# Fitting an antibody to a MafI family immunity protein

A tyrosine stands at the end of a helix on the target, a MafI family immunity protein, flanked by acidic residues. The binder is an antibody Fv, with heavy and light chains each numbered sequentially from its first residue.

Target: MDWDELNGKLRGVVLEVAHLLLPAEVQDIWEYIDYDEPGLAFETLCTQLHEHDSVVSADTVGRLREVGSAMDLEPRQWQILRVSN

Starting design: VH: DVQLQESGPSLVKPSQTLSLTCSVTGDFYRNTNWSWIRKFPGNRLEYMGYVDPLGETNYNPSLKSRISITRDTSKNQYYLDLNSVTTEDTATYYCANNALQYWGQGTLVTVSA VL: DIVLTQSPATLSVTPGNSVSLSCRASQSVDDKLHWYQQKSHESPRLLIKFASRSASGIPSRFSGSGSGTDFTLSINSVETEDFGMYFCQQSDNKPYTFGGGTKLEIK

Computed backbone of the complex, before any changes:
């Protein structure tokens, strides 16, 4: 997965779940992406979803797994999220 | 939080390779793109480049033929190699995350015969 | 490369007074302009990101404004710990570039 494809997928999932986060948190995530820090953006996204006790779809977890795995990130970051049916 | 510390020789001879290590402690090593920045005498700062969690890099084009940034995840370390140095490479070298919010203390490297 | 021109090069101020530091970009960088403070023998410290957003833990007397090519860092009621170097940095185009700095010193 090249850099442009990774950033596109990350931005897509952020847009999908932005409503579950505070506006300031979403802004921090966008700033990390814009500053070429997709790993920190991803960590912030997953951490804030978990701290808000957010419920996400299985498809959303699948997209997070794809992005996180492409960056070789720790799987627990998305595996701890609550999943809806 | 995260702490960064540069280490390496303080004196390098012209034409040699300048090699520095950034040691990272704290929570963010695995997720972060790690950067190198240098500050020349006279307060001019230059962004040198970064390495991502997969070991892929983005370099300042002015350095592209001479620079190598690598990482060793098992040691929580990032490295800078700058080849074929001249006295113009004398600077204080900093490691930082790519958002430039966390910086090491800096290490002065002098290039002199 | 995008050139950032900071002015003035040196700014003398009595503590308690307010100052403004200028950064001008050679082309538009939208809002992707950031401000750093560097005191003697210290590393740079991020103050303002994306033209106007305060970094975590930064005193409210620091504020930023501007967009495109003209940017300002304002320090309301300068304190003695504020003396040092101030740099702007752009992240709109690679390579990232820094301004030449403004030295803030006691009058």
């Amino acid at each position: 997965m090249d850099w442009d494809e990774l950033n596109g997928k990350l931005r897509g999932v952020v847009l999908e779940v932005a409503h579950l986060l505070l506006p300031a948190e979403v802004q921090d995530i966008w700033e990390y992406i814009d500053y070429d820090e997709p790993g920190l953006a991803f960590e912030t996204l997953c951490t804030q979803l978990h701290e808000h006790d957010s419920v996400v779809s299985a498809d959303t977890v699948g997209r997070l797994r794809e992005v996180g795995s492409a960056m070789d990130l720790e799987p627990r970051q998305w595996q701890i999220l609550r999943v809806s049916n | 939080d995260v702490q960064l510390q540069e280490s390496g020789p303080s004196l390098v001879k012209p034409s040699q390779t300048l090699s520095l290590t950034c040691s990272v402690t704290g929570d963010f090593y695995r997720n972060t793109n790690w950067s190198w920045i240098r500050k020349f005498p006279g307060n001019r700062l230059e962004y040198m480049g970064y390495v991502d969690p997969l070991g892929e890099t983005n370099y300042n084009p002015s350095l592209k033929s001479r620079i190598s940034i690598t990482r060793d995840t098992s040691k929580n370390q990032y490295y800078l190699d700058l080849n074929s140095v001249t006295t113009e490479d004398t600077a204080t070298y900093y490691c930082a995350n790519n958002a430039l919010q966390y910086w090491g203390q800096g290490t002065l490297v002098t290039v002199s015969a | 490369d995008i050139v950032l021109t900071q002015s003035p090069a040196t700014l003398s101020v009595t503590p308690g007074n307010s100052v403004s530091l200028s950064c001008r970009a050679s082309q538009s960088v939208d809002d992707k302009l950031h401000w750093y403070q560097q005191k003697s023998h210290e590393s740079p410290r991020l103050l303002i990101k994306f033209a106007s957003r305060s970094a975590s833990g930064i005193p409210s007397r620091f504020s930023g404004s501007g967009s495109g090519t003209d940017f300002t860092l304002s320090i309301n009621s300068v304190e003695t710990e504020d003396f040092g170097m101030y740099f702007c940095q752009q992240s709109d185009n690679k390579p990232y570039t820094f301004g030449g700095g403004t030295k803030l010193e006691i009058k």

Nothing is measured in a laboratory: all structures and outcomes are computed predictions. Each round makes replacements in the template, the best design so far.

## The heavy loops and the light-chain rim

Round 1. If I introduce heavy Asn98Lys, does predicted binding go down?

Result: Yes, it drops. Asn98, in CDR-H3, hydrogen-bonds to the backbone of target Tyr35 and contacts Glu37. Lysine's charge looks suitable, but the variant has no reliable placement, perhaps because the side chain is too long.

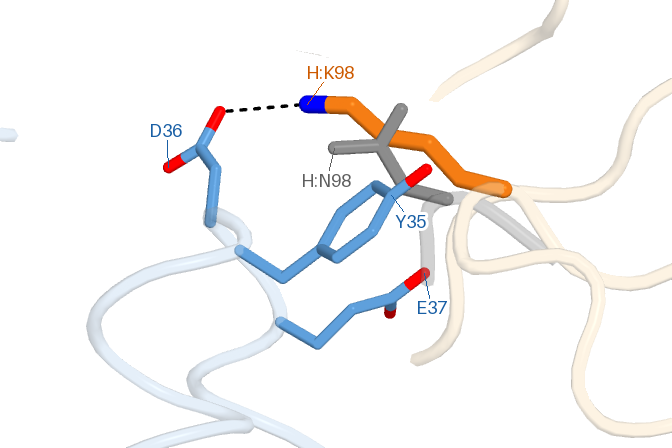
Heavy Asn98Lys near target Tyr35, Asp36 and Glu37, with the old side chain gray, the new one orange and target residues blue. Here and below, any dashes link polar atoms that lie close in one sampled model; the text goes by what most predictions agree on, which may be fewer bonds.

Round 2. Might a variant with heavy Tyr29Lys, Asp52Asn and Pro53Leu be expected to bind more poorly?

Result: No, it should bind better, and it becomes the template. In CDR-H2, Leu53 reaches hydrophobic target Trp3 and Met71, where proline made no lasting contact. Asn52 stays against Trp3 while shedding a negative charge, which may suit this acidic target. Position 29 makes no stable contact either way.

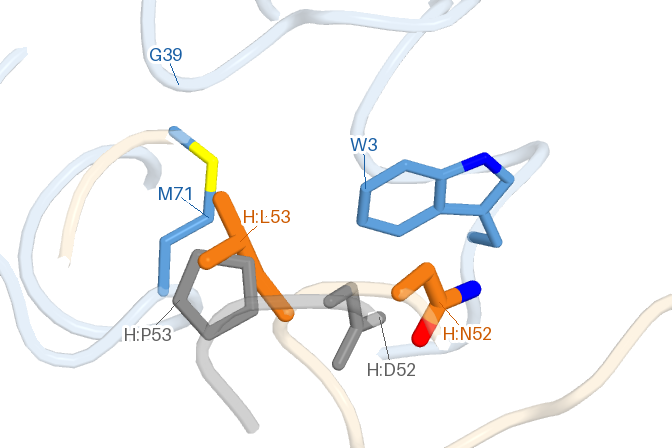
Heavy Pro53Leu and Asp52Asn near target Trp3, Gly39 and Met71.

Round 3. Does the reversal heavy Lys29Tyr improve the modelled fit?

Result: No, predicted binding is essentially unchanged. Neither side chain holds onto the target, so the previous gain probably comes from position 52, 53 or both.

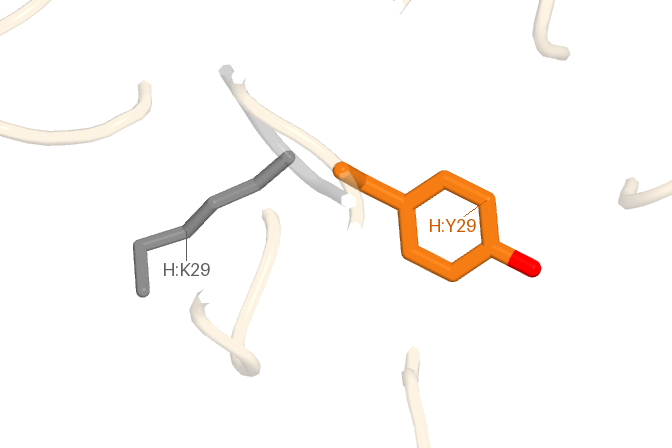
Heavy Lys29Tyr, with no target residue close enough to draw.

Round 4. How should heavy Thr32Asp rank against the template in predicted binding?

Result: About level. This CDR-H1 threonine hydrogen-bonds to target Glu37 and rests on Leu40. Aspartate keeps the Leu40 contact but puts a like charge beside Glu37. Gains by heavy Asn33 and Asn98 may offset that.

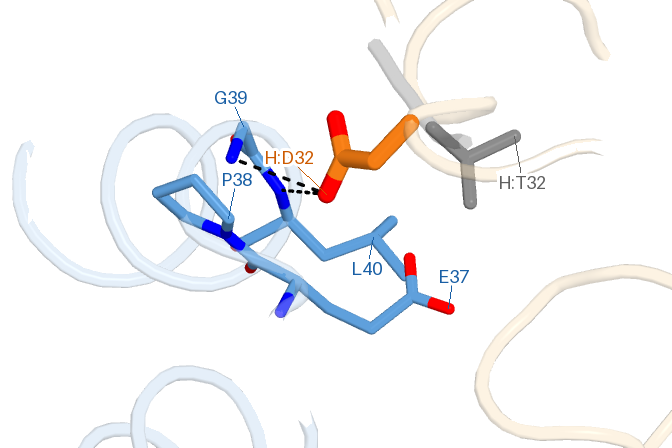
Heavy Thr32Asp near target Glu37 and Leu40.

Round 5. If I combine heavy Asn31Asp with light Phe50Tyr and Tyr96Ile, does predicted binding fall?

Result: Yes, steeply, leaving no trustworthy model of the complex. In the template, heavy Asn31 hydrogen-bonds to target Glu43, light Phe50 lies against Glu31 and Tyr35, and light Tyr96 bonds to the Tyr35 backbone. Aspartate could repel Glu43, but the replacements cannot be judged separately.

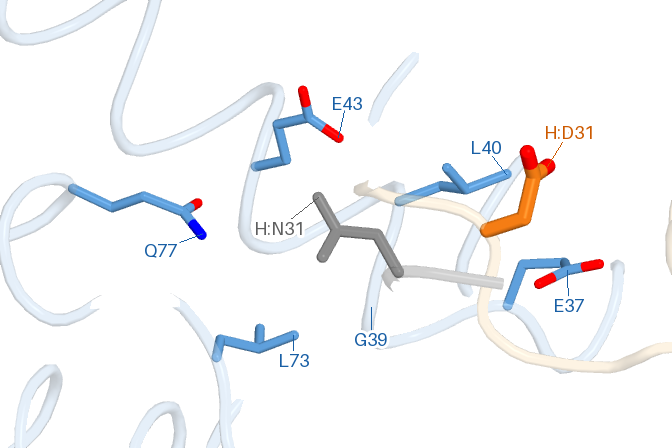
Heavy Asn31Asp, laid onto the template's pose, near target Leu40 and Glu43.

Round 6. Might heavy Asn31Tyr be expected to weaken binding?

Result: Yes, poorer binding is expected. Asn31 nestles against target Gly39, Glu43 and Leu73, hydrogen-bonding to Glu43 and, backbone to backbone, to Leu40. Tyrosine merely touches Leu40, and its neighbors lose hydrogen bonds to Glu37. The spot seems to suit a small, neutral, polar residue.

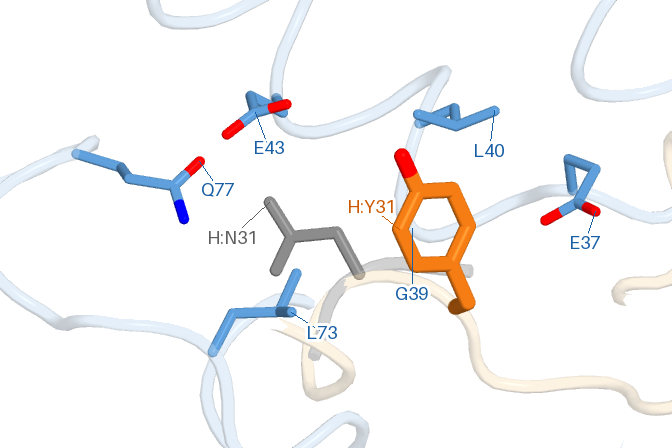
Heavy Asn31Tyr near target Gly39, Leu40, Glu43 and Leu73.

Round 7. Do heavy Thr32Arg, heavy Ala99Trp and light His34Pro together improve the modelled fit?

Result: No, predicted binding is far worse, with no dependable pose. Heavy Ala99 and light His34 both border target Tyr35, while heavy Thr32 bonds to Glu37. Added bulk or a proline-distorted strand could be responsible, but none is isolated.

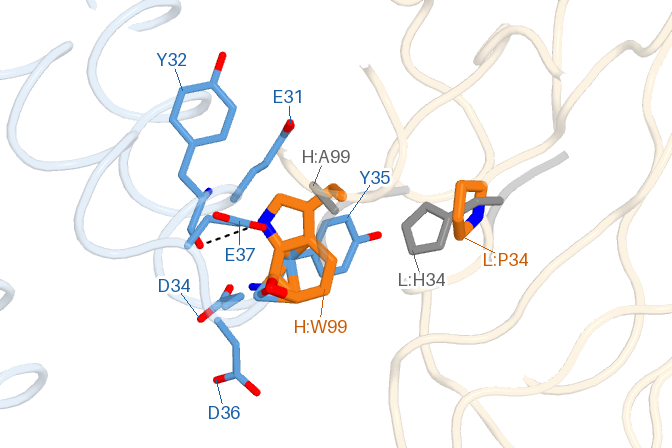
Heavy Ala99Trp and light His34Pro around target Tyr35.

Round 8. Where should light Tyr96His rank in predicted binding?

Result: Level with the template. This CDR-L3 position loses its hydrogen bond to the target Tyr35 backbone, but light Tyr36 gains one to Tyr35, possibly compensating.

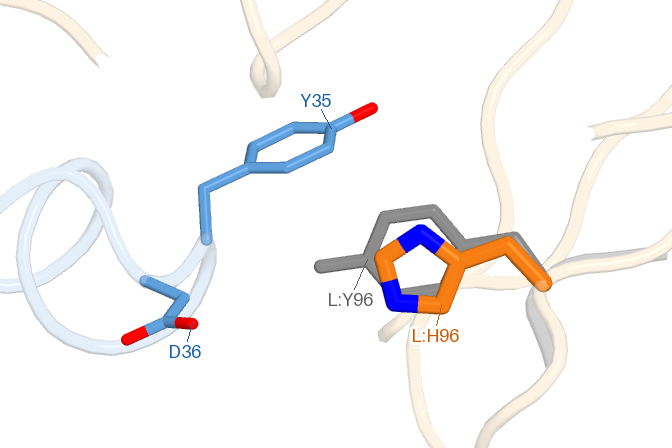
Light Tyr96His near target Tyr35 and Asp36.

Round 9. If I introduce heavy Lys29Tyr, Leu53Pro and Asn98Lys, does predicted binding decline?

Result: Yes, sharply, and the docking becomes uncertain. The variant gives up Leu53, which touches target Trp3 and Met71, and Asn98, which bonds to Tyr35 and Glu37. Earlier rounds cast suspicion on Lys98 rather than Tyr29, and Pro53 may add to the loss.

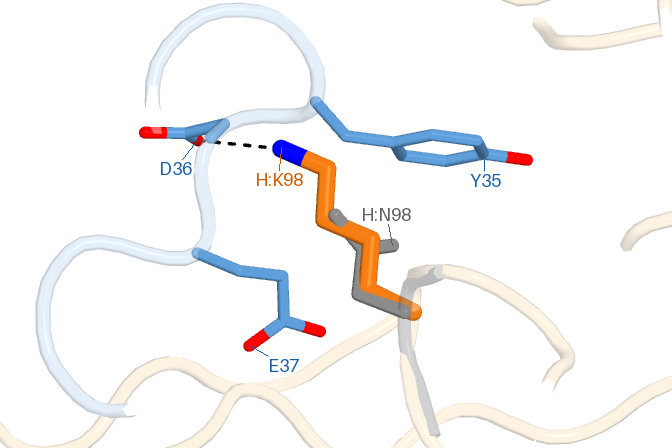
Heavy Asn98Lys near target Tyr35, Asp36 and Glu37.

## CDR-H3 and the neighboring loops

Round 10. Might heavy Asn97Gly be expected to bind more poorly?

Result: No, it should bind far better, and it becomes the template. Asn97 only grazes target Glu37 and Leu40, and glycine makes no steady contact. However, heavy Asn33 now settles against Glu37, Asn98 against Leu40 and Leu54 against Met71, although Trp3 contacts are lost. Extra room or backbone freedom may let the loops seat better.

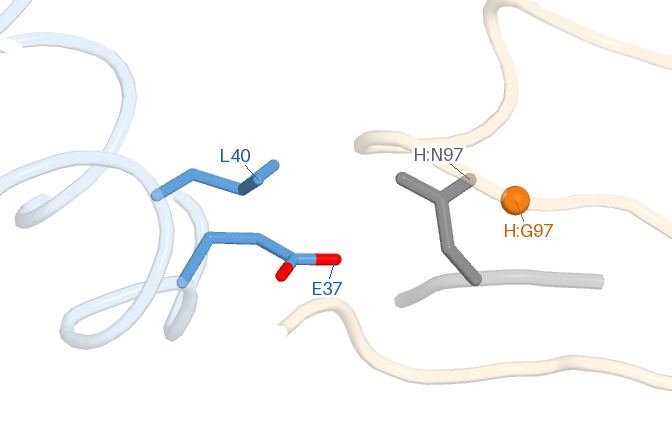
Heavy Asn97Gly near target Glu37 and Leu40.

Round 11. Do heavy Lys29His, heavy Leu53Tyr and light His34Trp improve the modelled fit?

Result: No, predicted binding worsens. Heavy Lys29 by now touches target Leu40 and Glu43, and histidine adds Thr47 and a hydrogen bond to Glu43. Heavy Tyr53 adds Gly39 to leucine's Met71 and Leu73 contacts. Light Trp34 still meets Tyr35, but light Phe50 loses it, hinting at crowding without settling the cause.

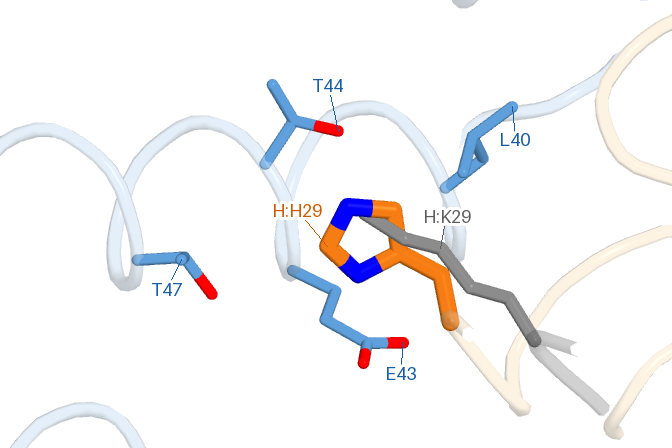
Heavy Lys29His near target Leu40, Glu43, Thr44 and Thr47.

## The light chain along the acidic helix

Round 12. How should light Lys49Arg rank in predicted binding?

Result: Level with the template. This framework lysine forms a salt bridge with target Glu31, and arginine bridges Asp28 as well. Either positive side chain appears adequate.

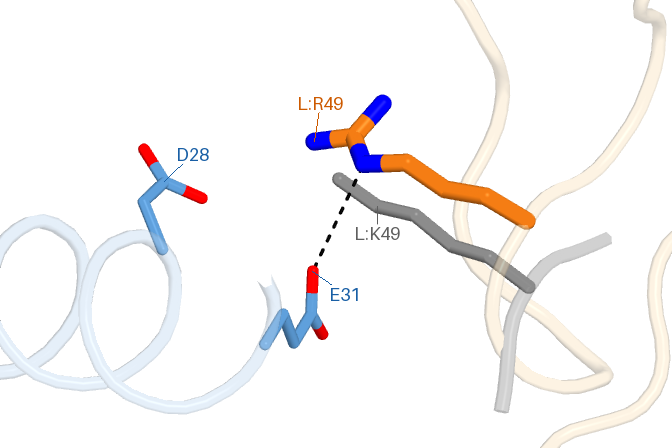
Light Lys49Arg near target Asp28 and Glu31.

Round 13. If I introduce light Lys94Met, does predicted binding go down?

Result: No, it holds steady. The salt bridge from CDR-L3 to target Asp36 disappears with nothing in its place. Water can compete with such pairs, which may explain why this one seems dispensable.

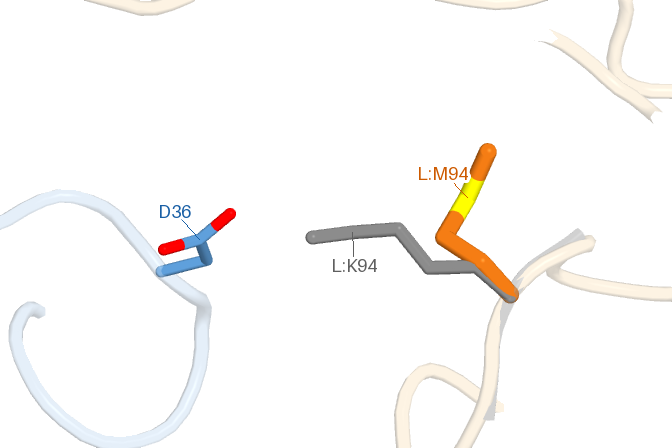
Light Lys94Met near target Asp36.

Round 14. Might light Ser91Phe be expected to weaken binding?

Result: Yes, binding should be poorer. Both side chains touch target Tyr35, but with phenylalanine, light Phe50 loses its contact there. The larger group probably disturbs a snug pocket.

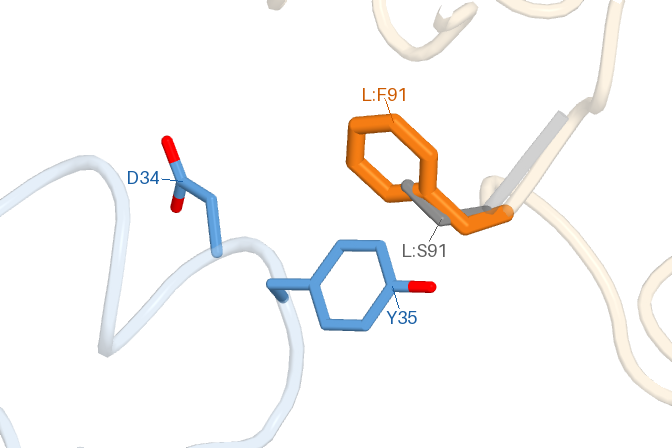
Light Ser91Phe near target Asp34 and Tyr35.

Round 15. Does light His34Phe improve the modelled fit?

Result: No, predicted binding worsens. Both rings sit against target Tyr35, so the contacts offer no clear explanation. Histidine's smaller, polar ring may fit best, consistent with the tryptophan variant in round 11.

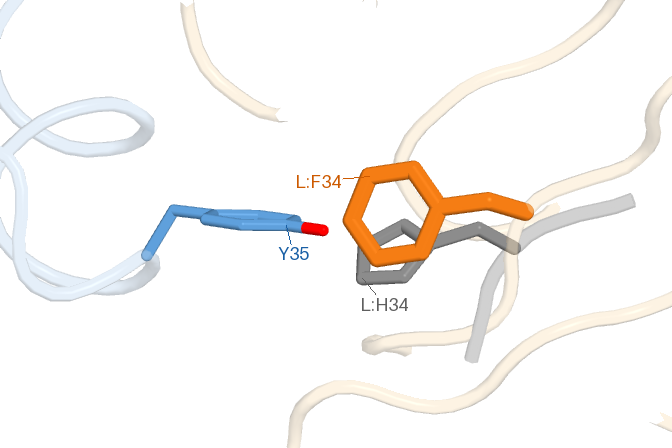
Light His34Phe beside target Tyr35.

## CDR-H2 and the patch around target Met71

Round 16. Where should heavy Leu54Ala rank in predicted binding?

Result: Level with the template. Alanine gives up leucine's contacts with target Met71 and Asp72, while heavy Arg30 and Asn31 gain backbone hydrogen bonds to Glu43. Leucine appears optional.

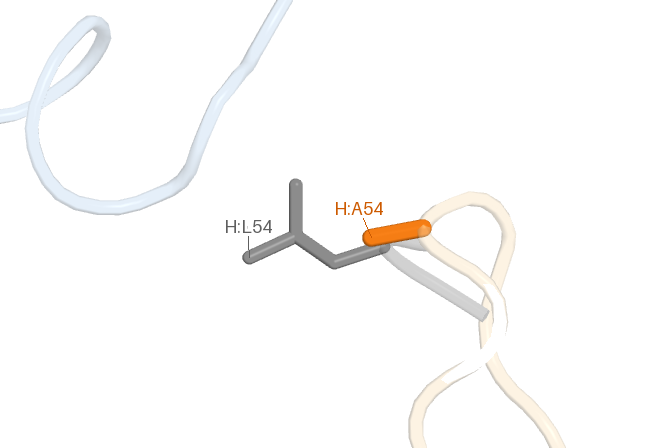
Heavy Leu54Ala, with the old binder laid onto the new pose and no target residue close enough to draw.

Round 17. If I introduce heavy Leu54Phe, does predicted binding drop?

Result: Yes, it does. Phenylalanine keeps target Met71 and trades Asp72 for Trp3 and Ala70. These contacts do not explain the loss, though a rigid ring may fit awkwardly where alanine and leucine are accommodated.

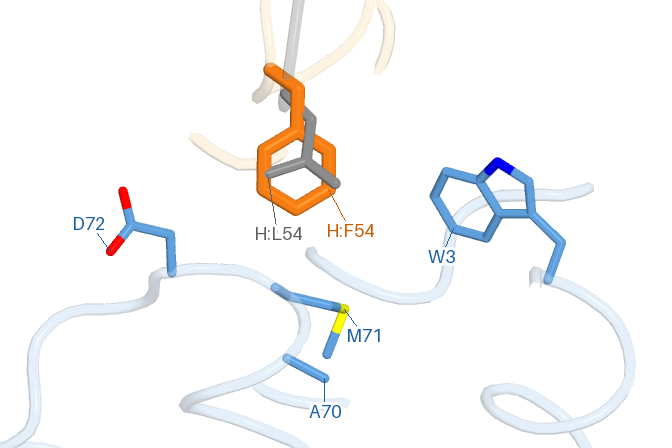
Heavy Leu54Phe near target Trp3, Ala70, Met71 and Asp72.

Round 18. Might heavy Leu53Tyr alone be expected to bind more poorly?

Result: No, it should bind better, and it becomes the template. Leucine rests on target Met71 and Leu73. Tyrosine covers Gly39 and Leu73 and hydrogen-bonds to the Met71 backbone, plausibly suiting a hydrophobic patch with a polar edge. The loss in round 11 therefore likely comes from its other replacements.

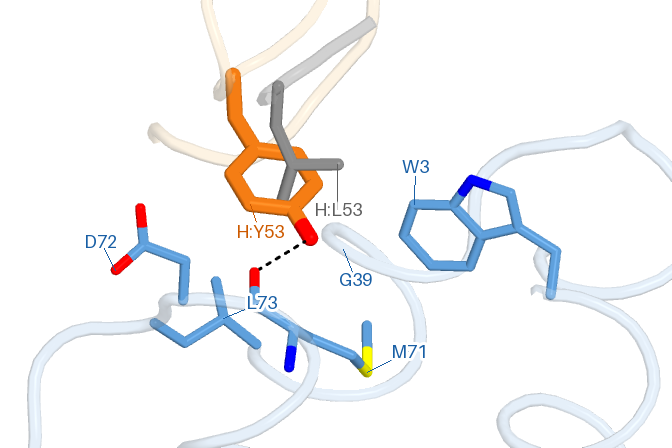
Heavy Leu53Tyr near target Gly39, Met71 and Leu73.

## What the target wants

The best design carries heavy Tyr29Lys, Asp52Asn, Pro53Tyr and Asn97Gly, with the light chain unchanged. It is predicted to bind far better than the starting design, with a confidently modelled interface.

Final design: VH: DVQLQESGPSLVKPSQTLSLTCSVTGDFKRNTNWSWIRKFPGNRLEYMGYVNYLGETNYNPSLKSRISITRDTSKNQYYLDLNSVTTEDTATYYCAGNALQYWGQGTLVTVSA VL: DIVLTQSPATLSVTPGNSVSLSCRASQSVDDKLHWYQQKSHESPRLLIKFASRSASGIPSRFSGSGSGTDFTLSINSVETEDFGMYFCQQSDNKPYTFGGGTKLEIK

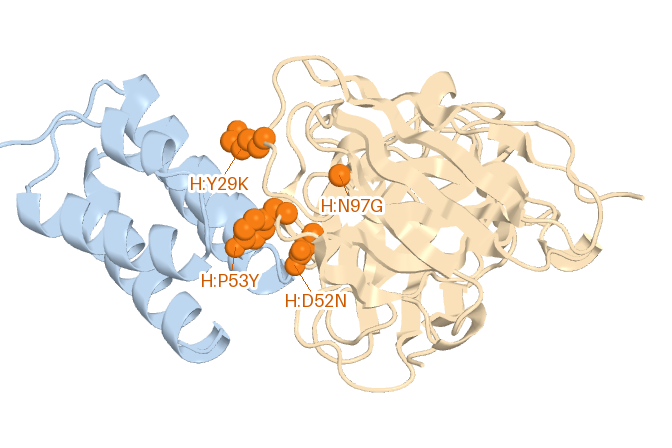
The final complex, with the target pale blue, the binder pale orange and side chains that differ from the start as orange spheres.

Around target Tyr35, the predictions favor a close-fitting pocket that includes light His34, light Ser91 and heavy Ala99. Along target Glu37 to Glu43, they favor compact hydrogen-bonding residues, notably heavy Asn31 and Asn98, with glycine at heavy 97. Near target Met71 and Leu73, they favor tyrosine at heavy 53, offering both a ring and a hydrogen bond.

Positive side chains at light 49 and 53 pair with target Asp28 and Glu31, but an extra salt bridge brings no predicted gain, and the one from light 94 can be spared. The predictions argue against lysine at heavy 98 and against large aromatic replacements at heavy 31, heavy 54, light 34 and light 91.